Scientist: The target is a GAF domain-containing protein from uncultured Bilophila sp.

Target sequence: MATLHDSDNTLLALVRTTFDAHSAVLFLPDQSGNYTVALSSTDGEPNVQEVTIAPGKGLVGWILRHKQPVIVNNLDMRHTFLGYYDEEDEGAVSAFMGCHIPEGGALCVDSVRPRAYSEEDQLLLHRFARHIARQVHSAGLASDGGPAPLFRAA

Starting minibinder: MREEIIRLARELYDRNSEYFREFIGQFLYRMLKKSGGVFFSSEEFIEAFKNGNKEEFSEFFSEVLERLDDENLEVLLELMKLLAKFR

The two are predicted to dock like this:
């Protein structure tokens, strides 16, 4: 029960370190059809905020709506929006990479370095996302005080 | 640390070598690419990591480990522990 939450935090820190990311962020569905930050690991400031993202809002919302990966290697906040930092802090990062989680949600990393991520990195991030999906499902998070697990098909 | 990583790699090879080798190969390519020590393309490196018997895998894996700094070895060890928990 509680021990699997510690494994999930370790997994996010592993993801962050693997990709030399400023933040690694896991979004999972809430009961309202939106998505919340379920777990994150961040290397210093700025910190990931506790936010709810609607499908279609920003880069994360796009992934959640279309269930497709994205790489943006020269973030331009005049034209893009991450959604998990305070607005004034969005410019601290220059690259973003995210993928959908098969049963719902998104796994994302960002970087202060422009052009940080490649298609090879995207494939590796997807493998991490599959393990996170299995970990969350097997951890019994589905039984944690709420409706059916996020990974159940309707 | 290296001894434990090699032991875990050999155990994972026995359990599900195709999945393990592909995942670990992609991870190691990224770590080596960061350090500038990679002489193969991504595809060549991953295929070399996927091919071979257990001893050839172990020898190549050991050579790769010699090129990683301690921080990357710690990250690799944590990944391998995670993979060892799943079948």
């Amino acid at each position: 029960m509680a021990t699997l939450h510690d494994s999930d935090n370790t997994l996010l820190a592993l993801v962050r370190t693997t990709f030399d990311a400023h933040s690694a962020v896991l979004f999972l569905p809430d009961q309202s059809g939106n998505y919340t930050v379920a777990l994150s690991s961040t290397d210093g400031e700025p910190n990931v905020q506790e936010v709810t993202i609607a499908p279609g809002k920003g880069l994360v919302g796009w992934i959640l709506r279309h269930k497709q990966p994205v790489i943006v290697n020269n973030l331009d906040m005049r034209h893009t929006f991450l959604g998990y930092y305070d607005e004034e802090d969005e410019g601290a990062v220059s690259a973003f990479m995210g993928c959908h989680i098969p049963e719902g949600g998104a796994l994302c990393v960002d970087s202060v370095r422009p052009r940080a991520y490649s298609e090879e990195d995207q494939l590796l991030l997807h493998r991490f996302a599959r393990h996170i999906a299995r970990q969350v499902h097997s951890a019994g998070l589905a039984s944690d005080g709420g409706p059916a697990p996020l990974f159940r098909a309707a | 640390m290296r001894e434990e990583i090699i032991r875990l790699a050999r155990e994972l090879y026995d359990r599900n070598s195709e999945y393990f080798r592909e995942f670990i190969g992609q991870f190691l390519y990224r770590m080596l690419k960061k350090s500038g020590g990679v002489f193969f393309s991504s595809e060549e490196f991953i295929e070399a990591f996927k091919n071979g018997n257990k001893e050839e895998f172990s020898e190549f894996f050991s050579e790769v480990l010699e090129r990683l700094d301690d921080e990357n070895l710690e990250v690799l060890l944590e990944l391998m522990k995670l993979l060892a928990k799943f079948r």

Colleague: All structures and binding effects here are model predictions, so experiments might show something different.

Scientist: The first design changes binder Ser35, which has no steady target contact, to Asn. Does it bind more tightly or more loosely?

Colleague: Neither; predicted binding is about the same. Asn35 makes no lasting contact either, and the starting design remains the running best.

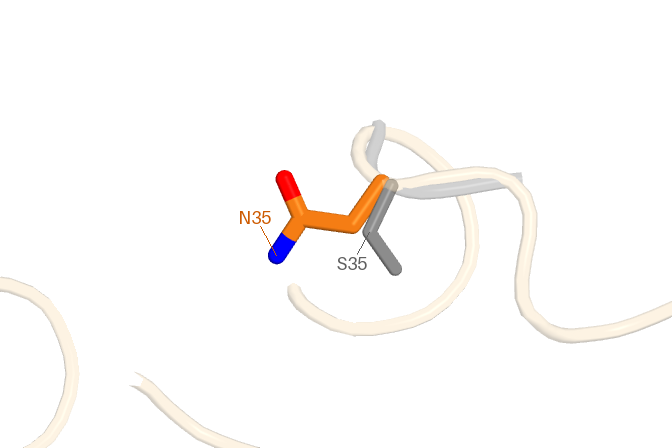
Ser35 to Asn, with the old side chain gray and the new one orange; target residues, blue in close-ups, are too distant to appear. The close-ups each come from a single predicted structure, whose polar contacts are dashed; the text goes by what most predictions agree on, which may be fewer bonds.

Scientist: Binder Glu22 forms a salt bridge with target Arg127, and Phe27 rests against target Thr18 and Leu124. Would Glu22 to Asp with Phe27 to Ser mature affinity?

Colleague: No, predicted affinity erodes sharply, and no reliable pose emerges. Asp has less reach and Ser removes a large hydrophobic surface, so either could be responsible.

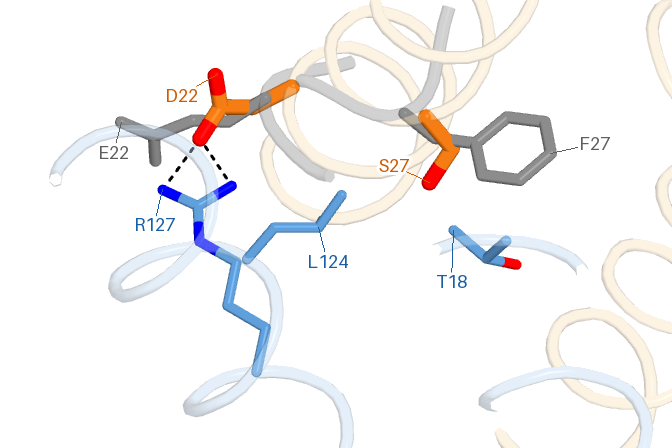
Phe27 to Ser and Glu22 to Asp, with target Thr18, Leu124 and Arg127.

Scientist: Binder Arg30 hydrogen-bonds to the target backbone at Thr18 and Phe19 and pairs with Asp20 and Asp121. Val75 touches target Thr17, and Leu82 target Leu11. Would Arg30 to Tyr, Val75 to Glu and Leu82 to Phe be a step backward?

Colleague: Yes, modelled binding worsens greatly. Without a dependable pose, I can't separate the lost salt bridges from the added charge or bulk.

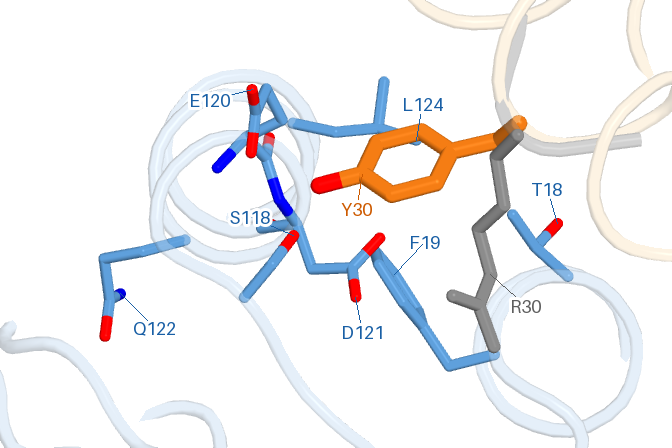
Arg30 to Tyr, overlaid on the earlier pose near target Thr18, Phe19 and Asp121.

Scientist: Binder Glu22 pairs with target Arg127, Lys34 with target Asp20, and Leu83 lies against target His131. Do Glu22 to Arg, Lys34 to Arg and Leu83 to Lys make a weaker binder?

Colleague: Yes, far weaker in the prediction, with no trustworthy pose. Repulsion between Arg22 and target Arg127 is plausible, though the mutations aren't tested separately.

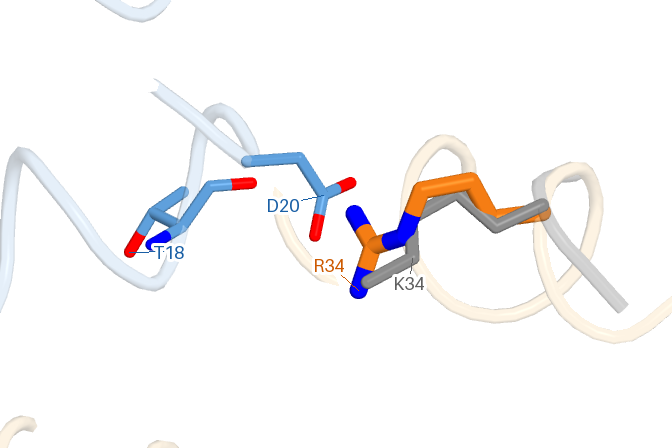
Lys34 to Arg, overlaid on the earlier pose near target Thr18 and Asp20.

Scientist: Could Arg30 to Ile with Arg87 to Asp weaken the interaction? Binder Arg30 holds that polar network, and the backbone of Arg87 hydrogen-bonds to target Arg134.

Colleague: Unlikely; it is predicted to stay similar. Ile30 nestles against target Glu120, Asp121 and Leu124, while Asp87 only grazes Arg134. Binder Lys34 trades its salt bridge for a hydrogen bond to the target's Thr18 backbone. These contacts may offset the losses, but the running best stays.

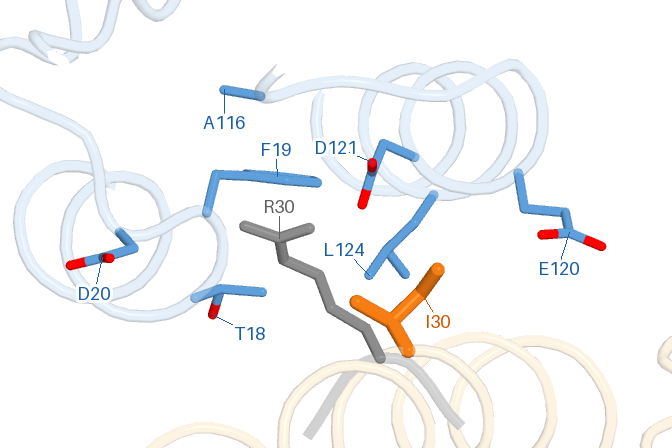
Arg30 to Ile, with target Glu120, Asp121 and Leu124.

Scientist: Binder Leu79 sits against target Leu14 and Phe128, and Arg87 has its backbone bond to Arg134. Would Leu79 to Gln with Arg87 to Tyr reinforce the interaction?

Colleague: No, it is predicted to be badly undermined, leaving the pose uncertain. I suspect the polar Gln in a hydrophobic patch, but can't exclude Tyr87.

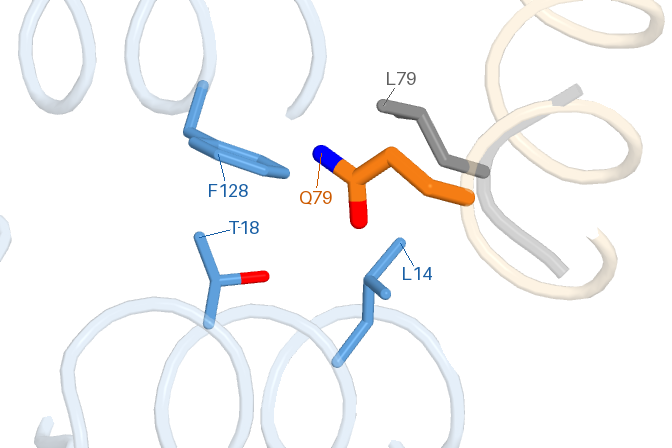
Leu79 to Gln, overlaid on the earlier pose near target Leu14 and Phe128.

Scientist: Binder Tyr19 touches and hydrogen-bonds to target His131. Does Tyr19 to Glu bind more tightly or more loosely than the running best?

Colleague: Neither, by prediction. Glu19 forms a salt bridge with target Arg134 instead, apparently an even trade, so it isn't carried forward.

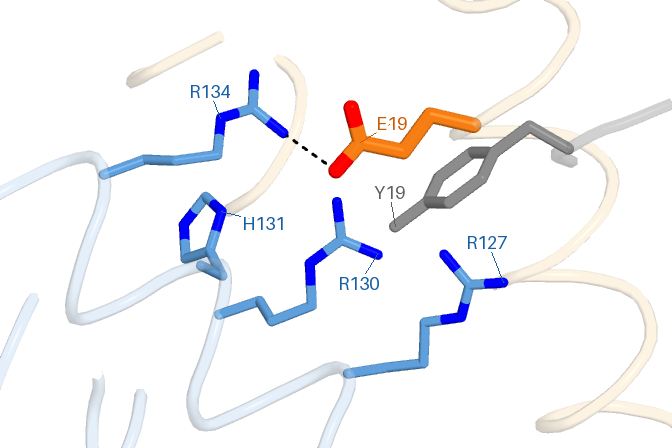
Tyr19 to Glu, with target His131 and Arg134.

Scientist: Would Tyr19 to Asp with Leu82 to Glu mature affinity? The old binder residues touch target His131 and Leu11, respectively.

Colleague: Yes, predicted affinity improves, making this the running best. Asp19 pairs with target Arg127, Arg130 and Arg134. Glu82 keeps Leu11 and adds Thr10, and binder Glu78 now meets target Leu14. An acid plausibly suits that arginine cluster, though the two mutations share the credit.

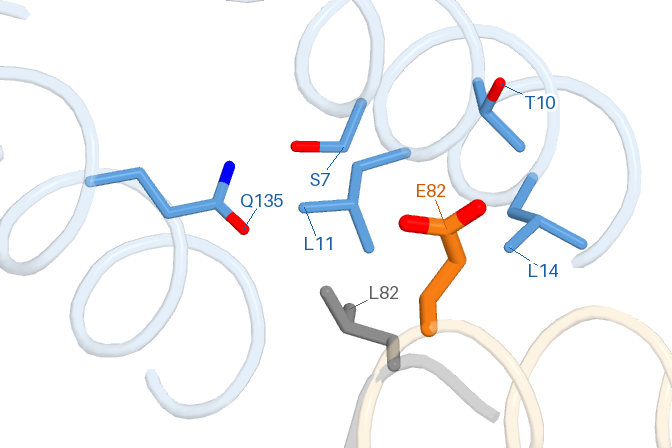
Leu82 to Glu, with target Thr10 and Leu11.

Scientist: Binder Glu22 still pairs with target Arg127, and Leu83 touches target His131. Would Glu22 to Lys with Leu83 to Ala be a step backward?

Colleague: Yes, a large one in the model. Lys22 puts positive charge beside Arg127, Ala83 merely brushes target Phe151, and binder Asp19 loses target Arg130. Repulsion and lost packing probably both contribute.

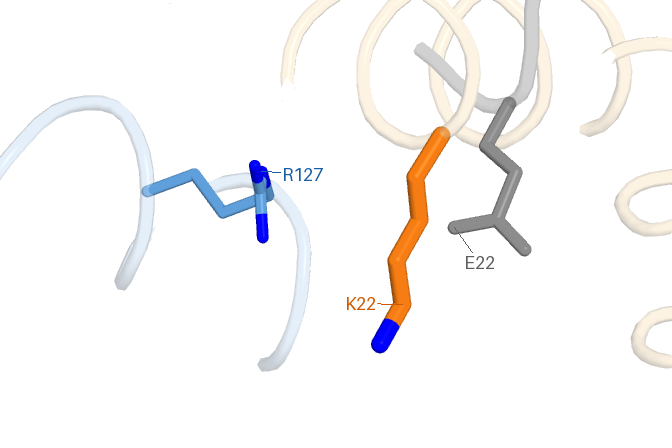
Glu22 to Lys, with target Arg127.

Scientist: Does Phe27 to His, by itself, make a weaker binder? The Phe ring lies against target Thr18 and Leu124.

Colleague: Yes, much weaker as computed, with no convincing pose. His keeps a ring but is smaller and more polar, which suggests this spot needs a large hydrophobic one.

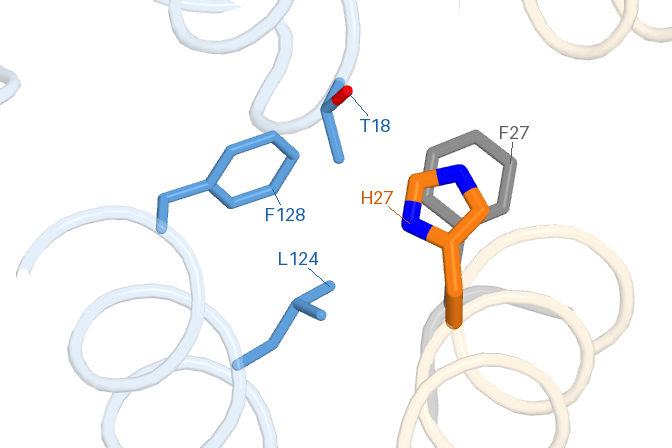
Phe27 to His, overlaid on the earlier pose near target Thr18, Leu124 and Phe128.

Scientist: Binder Glu78 leans on target Leu14. Could Glu78 to Ile weaken the interaction?

Colleague: Unlikely; modelled binding stays similar. Ile78 only skims target Thr10 and Leu14, and binder Met31 loses target Thr18. The extra hydrophobicity seems to find little to bury, and Glu78 stays.

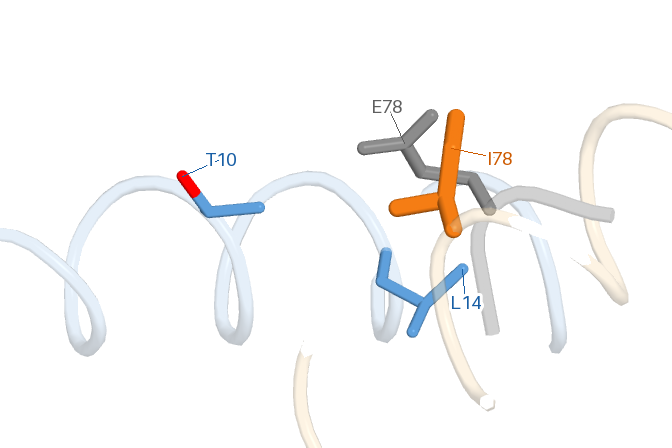
Glu78 to Ile, with target Thr10 and Leu14.

Scientist: Binder Phe23 contacts target Leu124, Arg127 and Phe128; Arg30 bonds to the target's Thr18, Phe19, Asp20 and Asp121; and Phe86 touches target His131 and Gln135. Would Phe23 to Gln, Arg30 to His and Phe86 to Leu reinforce the interaction?

Colleague: No, the prediction is far worse and gives no reliable pose. Polar Gln23 may suit its largely hydrophobic pocket poorly, but no single mutation can be blamed.

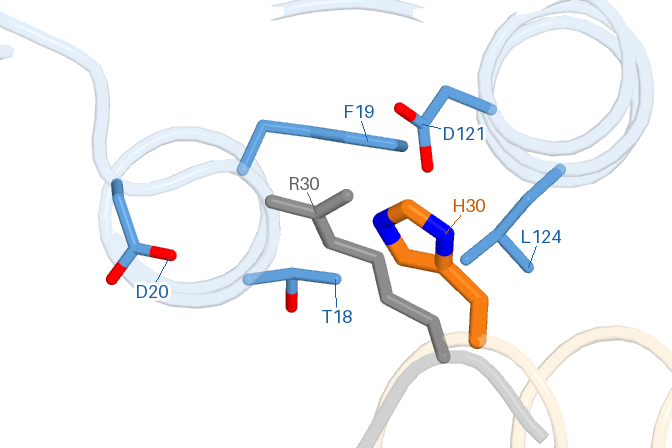
Arg30 to His, overlaid on the earlier pose near target Thr18, Asp20 and Asp121.

Scientist: Binder Phe27 touches target Thr18 and Leu124, and Glu78 target Leu14. With Phe27 to Ile and Glu78 to Tyr, is binding tighter or looser?

Colleague: Much looser, the model predicts. The pose shifts, with Ile27 against target Leu124 and Phe128, and Tyr78 against target Thr10 and Leu11. Binder Arg30 loses its hydrogen bonds to the target backbone. Hydrophobicity alone may not replace the Phe ring, although bulky Tyr78 could also drive the shift.

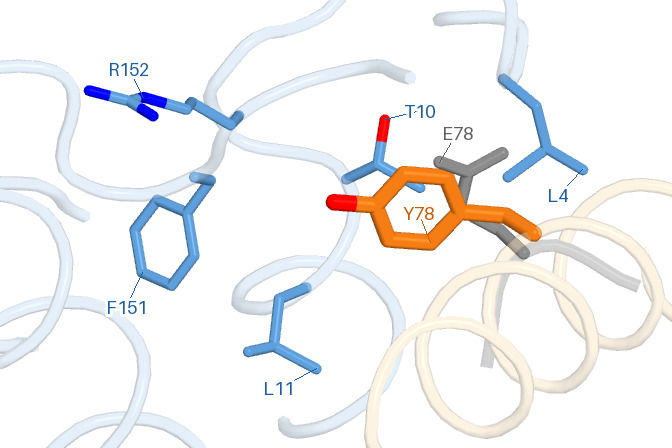
Glu78 to Tyr near target Thr10 and Leu11, with the old binder overlaid on the new pose.

Scientist: Binder Val75 touches only target Thr17. Would Val75 to Met mature affinity?

Colleague: Yes, predicted affinity rises, and this becomes the running best. Met75 reaches target Leu14, Thr17 and Thr18. Its longer, flexible side chain probably covers that surface better, even though binder Phe27 loses target Leu124 and Glu78 loses Leu14.

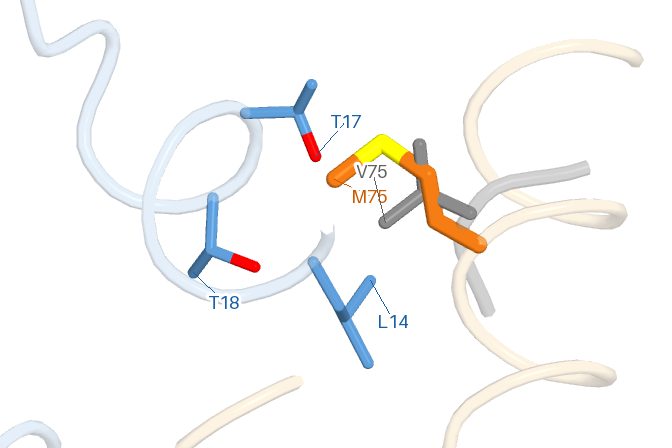
Val75 to Met, with target Leu14, Thr17 and Thr18.

Scientist: Binder Gln26 hydrogen-bonds to target Arg127, and Lys34 pairs with target Asp20. Would Gln26 to Tyr with Lys34 to Arg be a step backward?

Colleague: No, a predicted step forward, and both carry into the running best. Tyr26 lies across target Leu123 and Leu124, Arg34 keeps the salt bridge, and binder Phe27 regains Leu124. Covering those leucines is the likelier benefit, though that mutation isn't isolated.

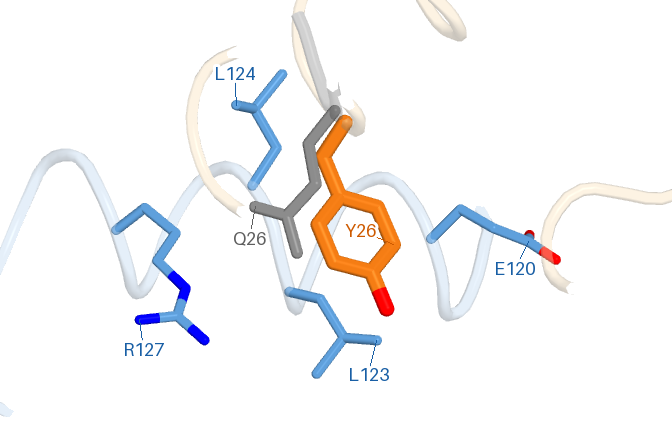
Gln26 to Tyr, with target Leu123, Leu124 and Arg127.

Scientist: Binder Phe27 now contacts target Thr18, Leu124 and Phe128. In this setting, does Phe27 to His make a weaker binder?

Colleague: Yes, predicted binding again falls steeply, with no dependable pose. The gains nearby apparently can't make up for a polar ring here.

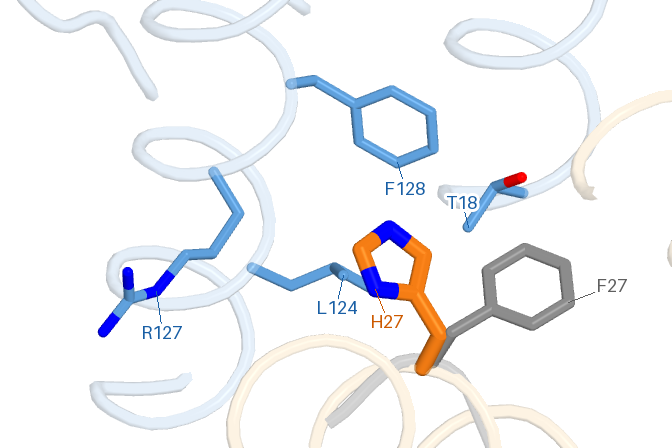
Phe27 to His, overlaid on the earlier pose near target Thr18, Leu124 and Phe128.

Scientist: Binder Leu12 has no steady target contact, while Phe23 touches target Leu124, Arg127 and Phe128. Could Leu12 to Val with Phe23 to Leu weaken the interaction?

Colleague: Yes, a large weakening is predicted. Val12 stays off the target, and Leu23 touches target Arg127, Phe128 and His131. Binder Asp19 loses its bridge to Arg127, and Arg30 its bonds to target Phe19 and Asp20. The contacts don't clearly explain so large a drop; Val12 might disturb the binder's own fold.

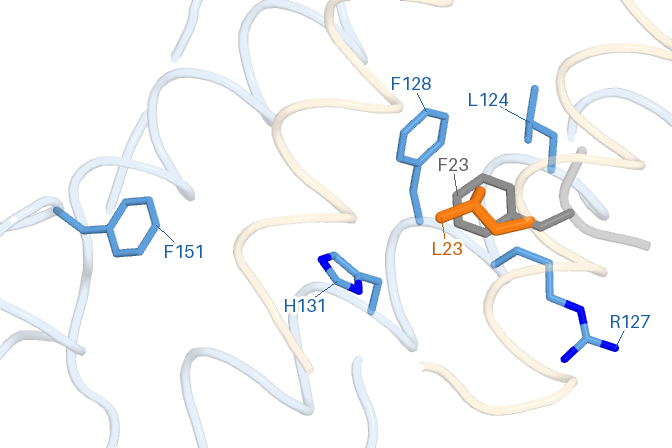
Phe23 to Leu, with target Leu124, Arg127, Phe128 and His131.

Scientist: Binder Ser17 has no steady target contact, Phe23 sits in that same pocket, and Arg30 bonds to target Thr18, Phe19, Asp20 and Asp121. Would Ser17 to Asp, Phe23 to Leu and Arg30 to His reinforce the interaction?

Colleague: Yes, it is predicted to be reinforced, and all three are kept. Asp17 forms a salt bridge with target Arg134, and Leu23 again touches Arg127, Phe128 and His131. His30 hydrogen-bonds to the target's Thr18 backbone and Asp121. The added charge pairing may help, but isn't isolated. Leu23 and His30 each appeared in a much poorer design, so their effects seem to depend on the accompanying mutations.

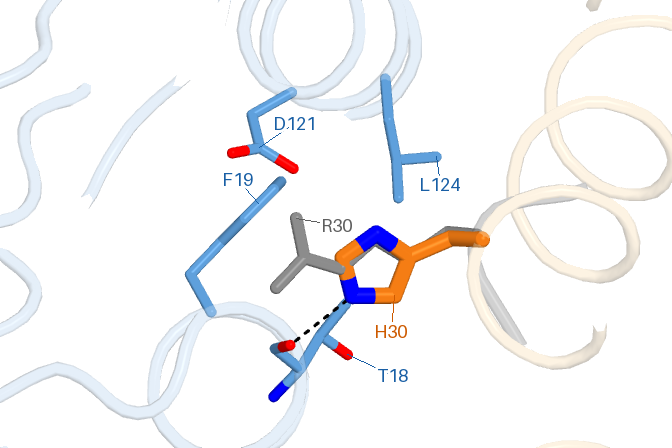
Arg30 to His near target Thr18, Phe19, Asp121 and Leu124, with the old binder overlaid on the new pose.

Scientist: Which design is best overall?

Colleague: That last one, with a confidently modelled interface and far better predicted binding than the start. It carries Asp17, Asp19, Leu23, Tyr26, His30, Arg34, Met75 and Glu82.

Final sequence: MREEIIRLARELYDRNDEDFRELIGYFLYHMLKRSGGVFFSSEEFIEAFKNGNKEEFSEFFSEVLERLDDENLEMLLELMKELAKFR

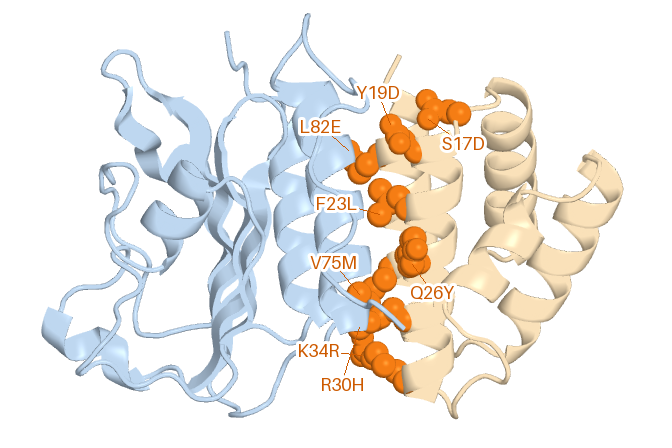
The final complex, with the target pale blue, the binder pale orange and side chains changed from the start as orange spheres.

Scientist: What does this target want from a binder?

Colleague: The predictions favor a hydrophobic center over target Leu14, Thr18, Leu123, Leu124 and Phe128. On the binder, that means Phe27, a hydrophobic residue at 23, Tyr26, Leu79 and the long reach of Met75, with Leu83 and Phe86 against target His131. Phe27 and Met75 have the clearest support, since those positions were changed alone.

Around that center, they favor acids at binder positions 17, 19 and 22, facing target Arg127, Arg130 and Arg134. Position 30 can take Arg, His or, in one paired change, Ile beside target Asp121, while Glu82 reaches target Ser7, Thr10 and Leu11.

Above all, the predictions argue against replacing binder Phe27. From combined mutations, they also caution against positive charge at 22, polar residues at 23 or 79, and shrinking or charging Leu83.